# Supplementary Note: Single-Residue Edits in a Nanobody Against a DUF4325 Domain Protein

## The starting design and how it sits

The target was a DUF4325 domain-containing protein from *Paenibacillus*, possibly one domain of the full sequence. The binder was a nanobody, numbered here sequentially along the chain. Structures and binding effects alike were computed, the effects by scoring modelled interfaces; nothing was measured.

Target sequence: MVMIKVIDHVNQCYSNSDGDVIRVLIAEYLGKGQKVSVSFDKIDSVSTSFVNSAFIDLLEVYTFDMIRQLLGFTDSSKSINDLIKKRFSFEVNERNTLLNV

Starting design: QVQLQESGGGLVQAGGSLTLSCAVSGLISSIDAVGWFRQAPGKEREFVAAISWSDGSTYYTDSVKGRFTISRDNAKNTVFLQMNSLKPEDTAVYYCAAEPLFLGPHTPSPNFWDYWGQGTQVTVSS

Computed backbone of the complex, before any changes:
Amino acid sequence: MVMIKVIDHVNQCYSNSDGDVIRVLIAEYLGKGQKVSVSFDKIDSVSTSFVNSAFIDLLEVYTFDMIRQLLGFTDSSKSINDLIKKRFSFEVNERNTLLNV
Amino acid sequence: QVQLQESGGGLVQAGGSLTLSCAVSGLISSIDAVGWFRQAPGKEREFVAAISWSDGSTYYTDSVKGRFTISRDNAKNTVFLQMNSLKPEDTAVYYCAAEPLFLGPHTPSPNFWDYWGQGTQVTVSS
Repeated sequence: MVMIKVIDHVNQCYSNSDGDVIRVLIAEYLGKGQKVSVSFDKIDSVSTSFVNSAFIDLLEVYTFDMIRQLLGFTDSSKSINDLIKKRFSFEVNERNTLLNV
Repeated sequence: QVQLQESGGGLVQAGGSLTLSCAVSGLISSIDAVGWFRQAPGKEREFVAAISWSDGSTYYTDSVKGRFTISRDNAKNTVFLQMNSLKPEDTAVYYCAAEPLFLGPHTPSPNFWDYWGQGTQVTVSS
């Protein structure tokens, strides 16, 4: 499993551009069917914009089932974990709700 | 909320077998996965196995593959961990956990799991 340390690739985790850097790295491995772990070592906080562009935007190309089979998160705080879960939960549930409406 | 109650722990000889149970109650419809973690003395809590509530897919840490089986009884909202070929290294407190959105087997941190049982002791003697 390959590890991407967020701190090695961006100075801050605030903007969509910050997230796009991480998403491009992730997509390189997902496109090959390869497992990848994203480490938040030495990262205190992230914005919703960062989470959206880094992780949620992967749903434009990959299914949630594919993402969770290949992508993992490590060294993250509870607050970072909660934001990632909240954003994925909203997007997955919204897609399911649209199918039922 | 969701409540979890483990049972089935105990003392067993090396090479033996043991089945753990986890009764799941409360807002069960909000759960995507149920899993087992374990914590040996002086070590951090580690992922053991999980079962997806929606499609029944199972996931295992490498050290238990082929020896442990996770399963679900949908009628009773109970998850089982069948542990075979037990080793002294399997000695730990085993925790049942439930998660509203399972982020897959490569997010092993306990910090991603919302609901926890109280734990049940498993001791494997040589």

In the starting model, the binder's long CDR3 loop made most of the interface. Near its start, Glu99 formed a salt bridge with target Lys85, and Leu101 lay against target Phe64, Phe88 and Ser89. At the tip, His106 and Thr107 met the target strand around Phe73. Toward its end, Phe112 covered target Asn81 and Lys85, and Asp114 formed a second salt bridge with Lys85. From CDR1, Asp32 paired with target Arg68. Each mutant below carried one edit in the running best, which at first was this design.

## The CDR3 tip

When introduced into the starting design, H106M was predicted to have essentially no effect on binding to the target. His106 had touched target Met1, Lys35 and Leu70, and its side chain had hydrogen-bonded to the backbone of Gln69. Met106 gave up that bond but kept the packing and added Leu71. The extra nonpolar contact may have offset the lost polar one. The starting design stayed the running best.

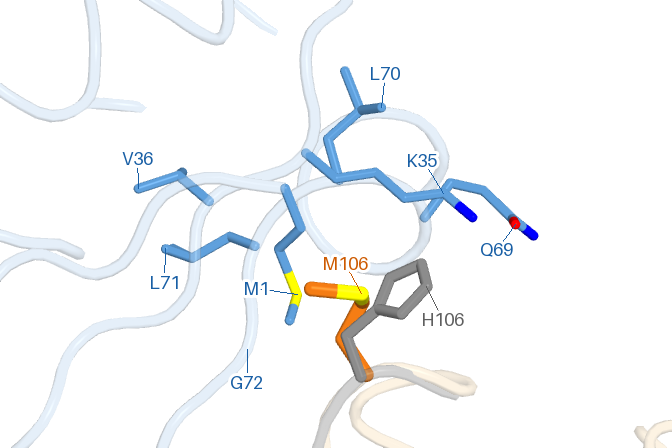
Close-up of H106M, with the old side chain in gray, the new one in orange and target residues, including Met1, Gln69, Leu70 and Leu71, in blue. The close-ups each come from a single predicted structure, whose polar contacts are dashed; the text goes by what most predictions agree on, which may be fewer bonds.

The interaction made by the G104L mutant was predicted to gain strength over the running best. Gly104, also at the tip, had made only slight contact with target Arg68. Leu104 packed on Arg68 and Gln69, and its backbone hydrogen-bonded to that of Arg68. The larger nonpolar side chain probably helped, but the pose also shifted, moving His106 onto Gly72 and Phe73, so the gain cannot be assigned to the new side chain alone. G104L was carried forward.

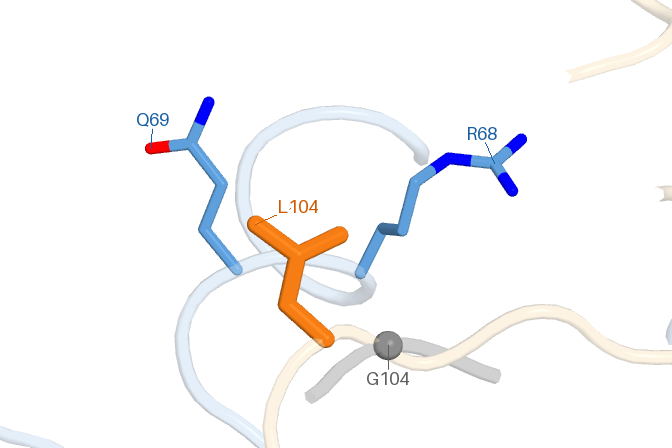
Close-up of G104L beside target Arg68 and Gln69.

## The CDR3 ends and the edge of CDR1

The effect of F112L on affinity was predicted to be strongly detrimental. Phe112, near the end of CDR3, had packed on target Asn81, with its backbone hydrogen-bonded to Lys85. With Leu112, the model no longer settled on a pose that could be trusted. Leucine is nonpolar too, but smaller and not aromatic, which may be why it could not stand in. The edit was dropped.

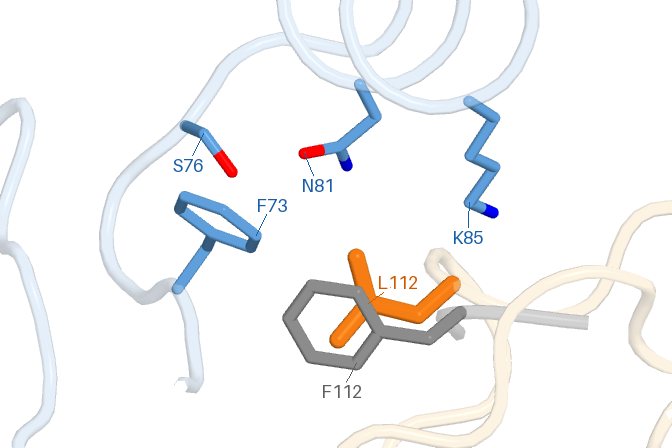
Close-up of F112L near target Phe73, Ser76, Asn81 and Lys85.

The E99S change was predicted to hurt binding. Glu99 had packed on target Lys85 and formed a salt bridge with it; Ser99 held no lasting contact with the target. Serine is short and uncharged, so the loss of a charge partner for Lys85 is a likely reason. Leu104 and Asp114 also lost some packing. The running best was unchanged.

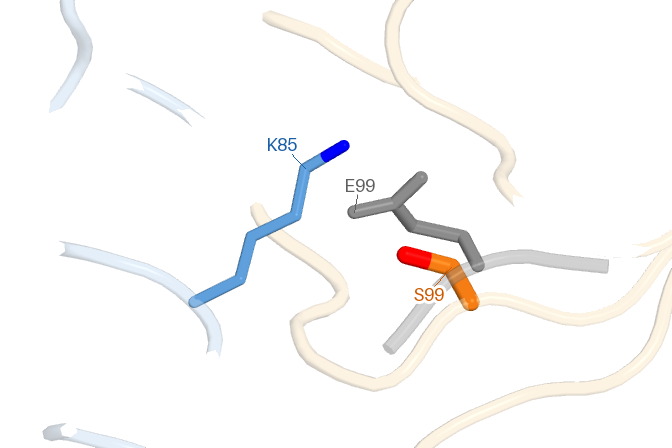
Close-up of E99S at target Lys85.

Once S29N was introduced, the binder was predicted to become neither tighter nor weaker to any real degree. Position 29, in CDR1, lay at the margin of the interface, and both Ser29 and Asn29 only grazed target Asn93. One small polar residue had replaced another where little was at stake. The edit was not kept.

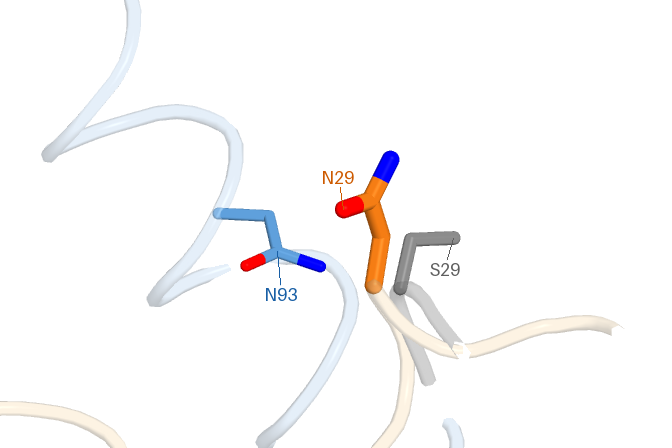
Close-up of S29N near target Asn93.

## Back to the CDR3 tip

With H106D adopted, the target was predicted to be held more tightly. In the shifted pose, His106 packed on target Gly72 and Phe73, and its side chain hydrogen-bonded to the Phe73 backbone. Asp106 did all of this too. Nearby, Pro105 gained contact with Leu71 while Leu104 lost its packing on Arg68. These contacts do not clearly explain the gain. H106D joined G104L in the running best.

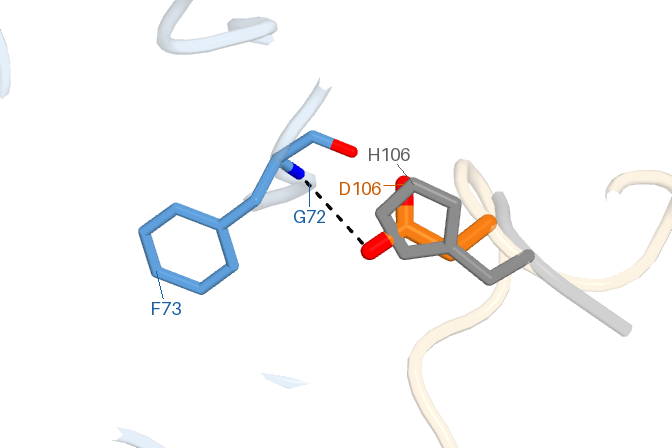
Close-up of H106D at target Gly72 and Phe73.

When introduced into this binder, D106Y was predicted to impair binding to the target severely. Asp106's contacts with Gly72 and Phe73 could not be traced in the mutant, because no dependable pose emerged. Tyrosine is much bulkier than aspartate, and may not have fitted against this part of the strand. Asp106 stayed.

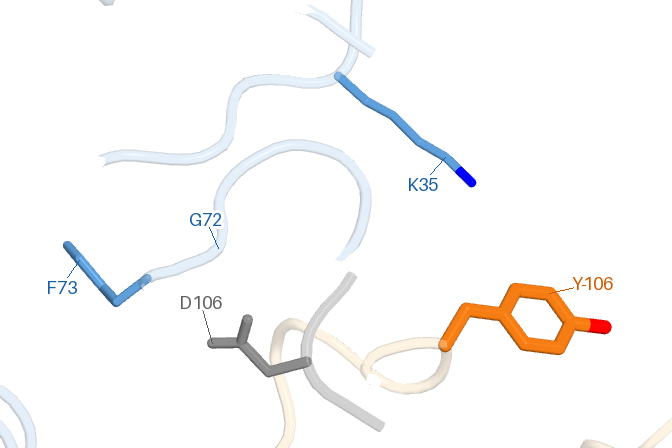
Close-up of D106Y laid onto the earlier pose, with target Lys35, Gly72 and Phe73.

The interaction made by the P105Y mutant was predicted to lose a great deal of strength against the running best. Pro105 had rested along target Gln69, Leu70, Leu71 and Gly72. Tyr105 left that whole stretch and packed on Met1 instead. The larger side chain was probably too big for the place proline had filled. Pro105 was retained.

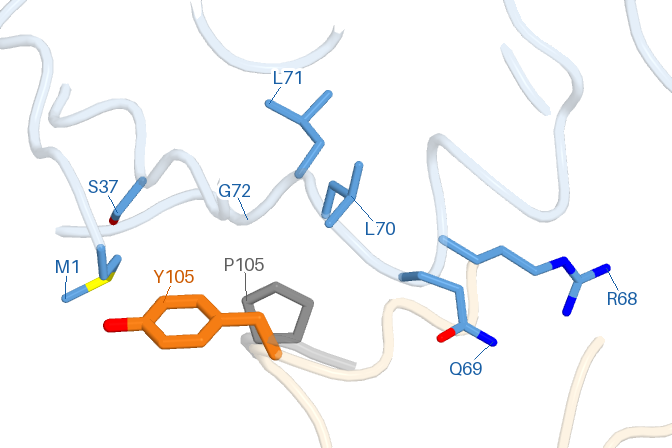
Close-up of P105Y with target Met1, Gln69, Leu70, Leu71 and Gly72.

The effect of L103I on affinity was predicted to be strongly detrimental. Leu103 had packed on target Arg68 and Phe73, but the Ile103 model was too uncertain to read. Isoleucine matches leucine in size and polarity and differs in where it branches, so the position may be sensitive to side-chain shape. The contacts alone do not settle this. The edit was discarded.

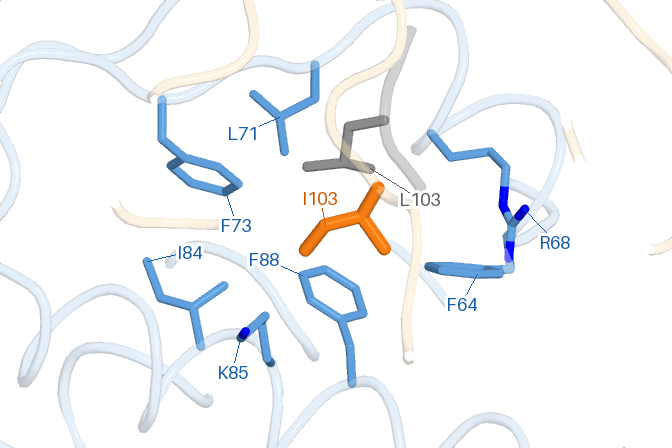
Close-up of L103I near target Phe64, Arg68, Phe73 and Lys85.

## Across the loop and into CDR1

The F112Y change was predicted to hurt binding. Phe112 now packed on target Phe73, Asn81 and Lys85. Tyr112 kept its packing on Lys85 and its backbone hydrogen bond there, but lost touch with Phe73 and Asn81, and Asp106 also came away from Phe73. The ring was still aromatic, so its added polar hydroxyl may have been unwelcome. Phe112 remained in the running best.

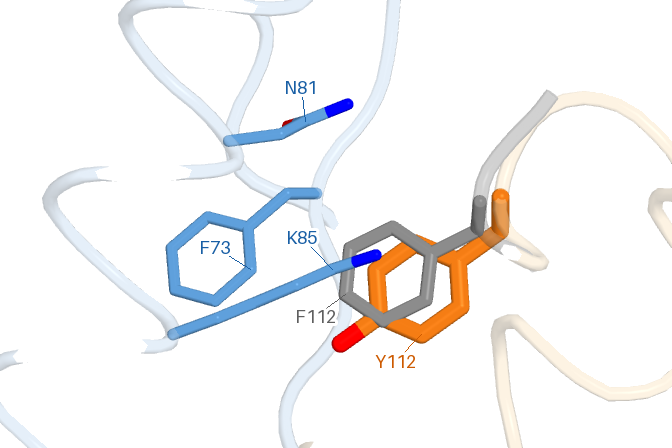
Close-up of F112Y at target Phe73, Asn81 and Lys85.

Once L101Q was introduced, the binder was predicted to become a much weaker one. Leu101 had packed on target Phe64, Lys85 and Phe88. For Gln101 no reliable pose was found. Putting a polar side chain against two phenylalanines is a plausible cause. Leu101 was kept.

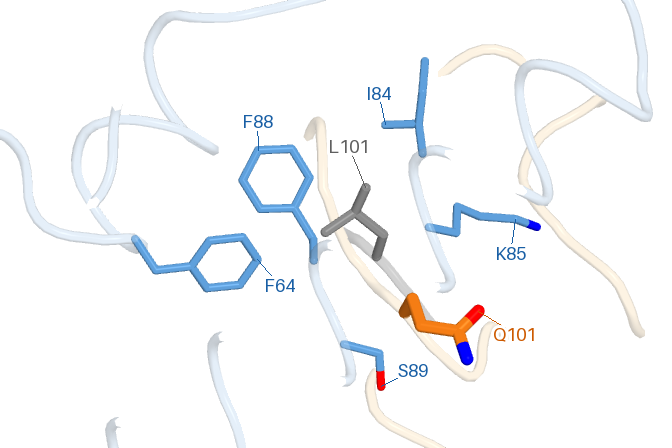
Close-up of L101Q among target Phe64, Ile84, Lys85 and Phe88.

With D32S adopted, the target was predicted to be held far more weakly. In CDR1, Asp32 had formed a salt bridge with target Arg68. Ser32 still reached Arg68 through a hydrogen bond, but without a negative charge to match the arginine. The pose shifted as well: Glu99 lost packing on Lys85, Leu104 its backbone bond to Arg68, and Asp106 its packing on Gly72. Asp32 stayed in place.

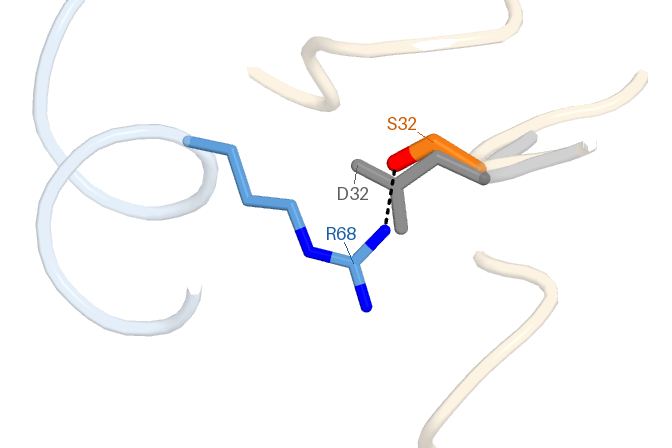
Close-up of D32S at target Arg68, with the old binder laid onto the new pose.

When introduced into this binder, P105N was predicted to impair binding to the target. Asn105 still packed on Gly72 and picked up Met1, but lost proline's contacts with Gln69, Leu70 and Leu71. A polar side chain is likely a poorer match for the two leucines. The running best did not change.

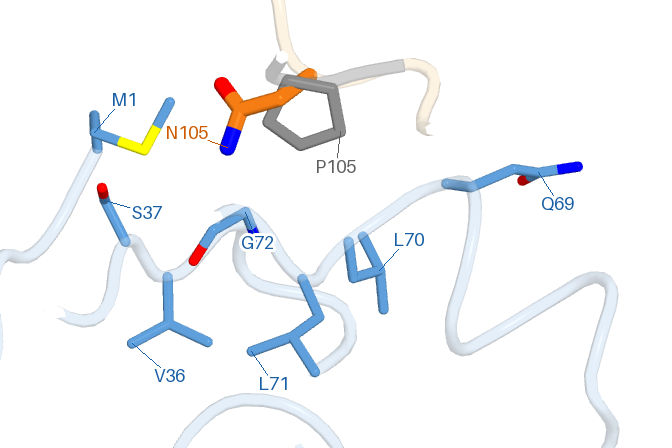
Close-up of P105N with target Met1, Gln69, Leu70, Leu71 and Gly72.

The interaction made by the L103K mutant was predicted to lose much of its strength against the running best. Leu103 had packed on Arg68 and Phe73, whereas Lys103 gave no pose worth interpreting. A positive charge brought close to Arg68 would be expected to be repelled. Leu103 was retained.

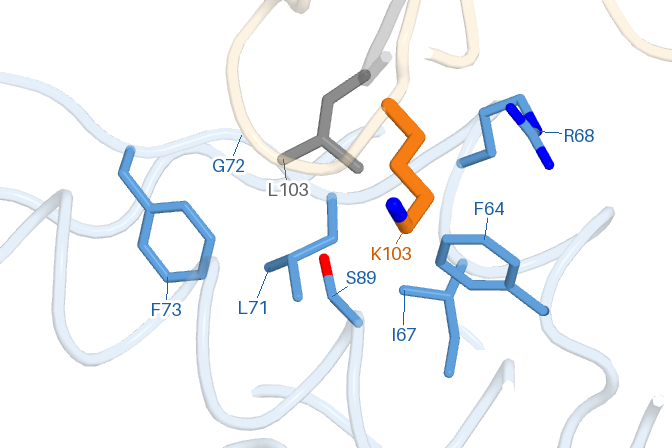
Close-up of L103K laid onto the earlier pose, with target Phe64, Arg68, Gly72 and Phe73.

## The CDR3 end, the tip and CDR1 again

The effect of F112W on affinity was predicted to be strongly beneficial. Trp112 packed on the same target residues as Phe112 had, Phe73, Asn81 and Lys85, and kept the backbone hydrogen bond to Lys85. Next to it, the Asn111 side chain gained a hydrogen bond to the Ser76 backbone, and the Asn111 backbone gained one to Asn81. Tryptophan's larger aromatic surface may have favored this arrangement. F112W was carried forward.

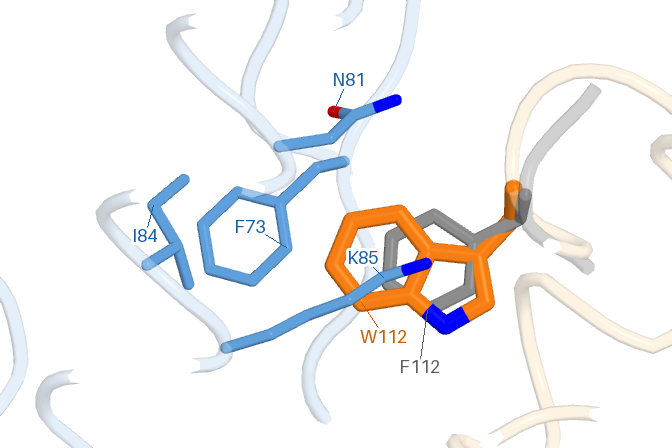
Close-up of F112W at target Phe73, Asn81, Ile84 and Lys85.

The P105R change was predicted to hurt binding badly. Arg105 still packed on Leu70, Leu71 and Gly72, and added Met1 and Lys35, though it lost Gln69. Elsewhere, Asn111 lost its backbone bond to Asn81 and Asp114 its packing on Lys85. More packing at the position itself did not help; a long, positively charged side chain near Lys35 may have been a poor fit. Pro105 stayed.

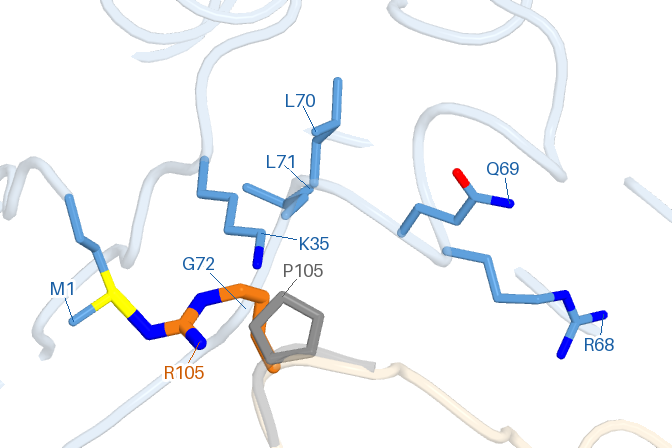
Close-up of P105R with target Met1, Lys35, Gln69, Leu70 and Leu71.

Once D32Q was introduced, the binder was predicted to become a much weaker one. Gln32 scarcely met target Arg68, where Asp32 had held a salt bridge. Phe102 also lost its backbone bond to Arg68, Glu99 its packing on Lys85, and Asn111 its bond to Ser76. Glutamine is polar but uncharged, so, as with serine, the missing negative charge is the likeliest reason. Asp32 was kept.

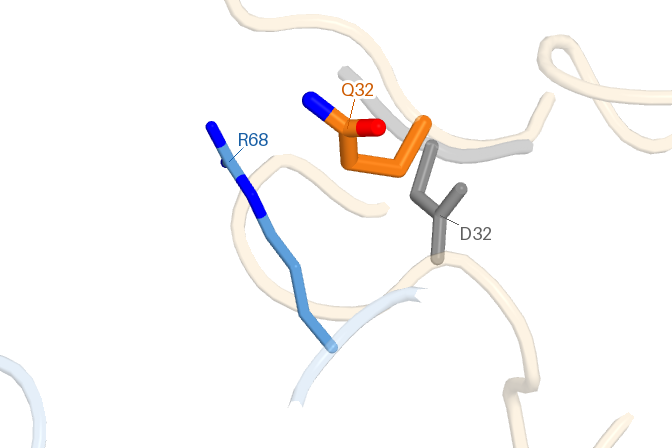
Close-up of D32Q at target Arg68, with the old binder laid onto the new pose.

## The final interface

The best design overall was G104L/H106D/F112W, predicted to bind far more strongly than the starting design, with a confidently modelled interface.

Final design: QVQLQESGGGLVQAGGSLTLSCAVSGLISSIDAVGWFRQAPGKEREFVAAISWSDGSTYYTDSVKGRFTISRDNAKNTVFLQMNSLKPEDTAVYYCAAEPLFLLPDTPSPNWWDYWGQGTQVTVSS

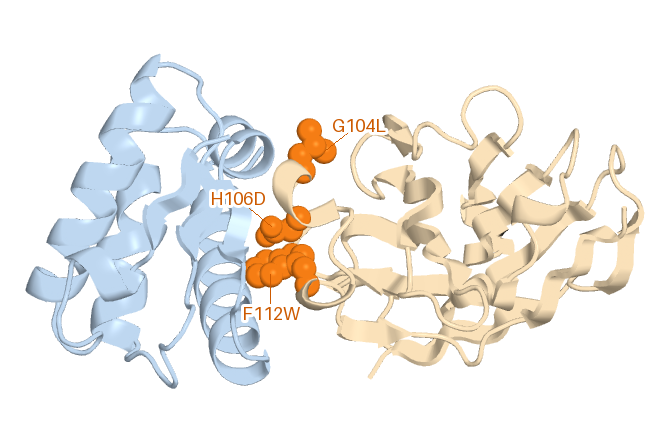
The whole final complex, with the target in pale blue, the binder in pale orange and the side chains that differ from the start as orange spheres.

## What this target wants from a binder

The predictions favored negative charge opposite the target's basic residues. Position 32 wanted aspartate for Arg68, since neither serine nor glutamine sufficed. Position 99 did better with glutamate than with serine opposite Lys85.

Between these charges, the predictions favored nonpolar side chains. Leucine suited position 101, against Phe64 and Phe88, better than glutamine did. Position 103 also favored leucine, and even isoleucine was costly. Position 104 favored leucine over glycine, though a shift in pose clouds the reason.

Position 105 favored proline along Gln69 to Gly72; asparagine was worse, and the bulkier tyrosine and arginine much worse. At position 106, aspartate was preferred to histidine beside Gly72 and Phe73, for unclear reasons, and tyrosine was poorly tolerated. Methionine merely matched histidine there, in the earlier pose.

Position 112 favored a large, nonpolar aromatic residue over Phe73, Asn81 and Lys85: tryptophan did best, then phenylalanine, with tyrosine and leucine both worse. Position 29 mattered little, at least for the asparagine tried.

The predictions therefore advise against removing the acids that face Arg68 and Lys85, placing polar or positively charged groups among the nonpolar contacts, and adding bulk at positions 105 and 106. Phe102, Asn111 and Asp114 also contributed contacts in the final model but were never varied, so their own importance remains untested.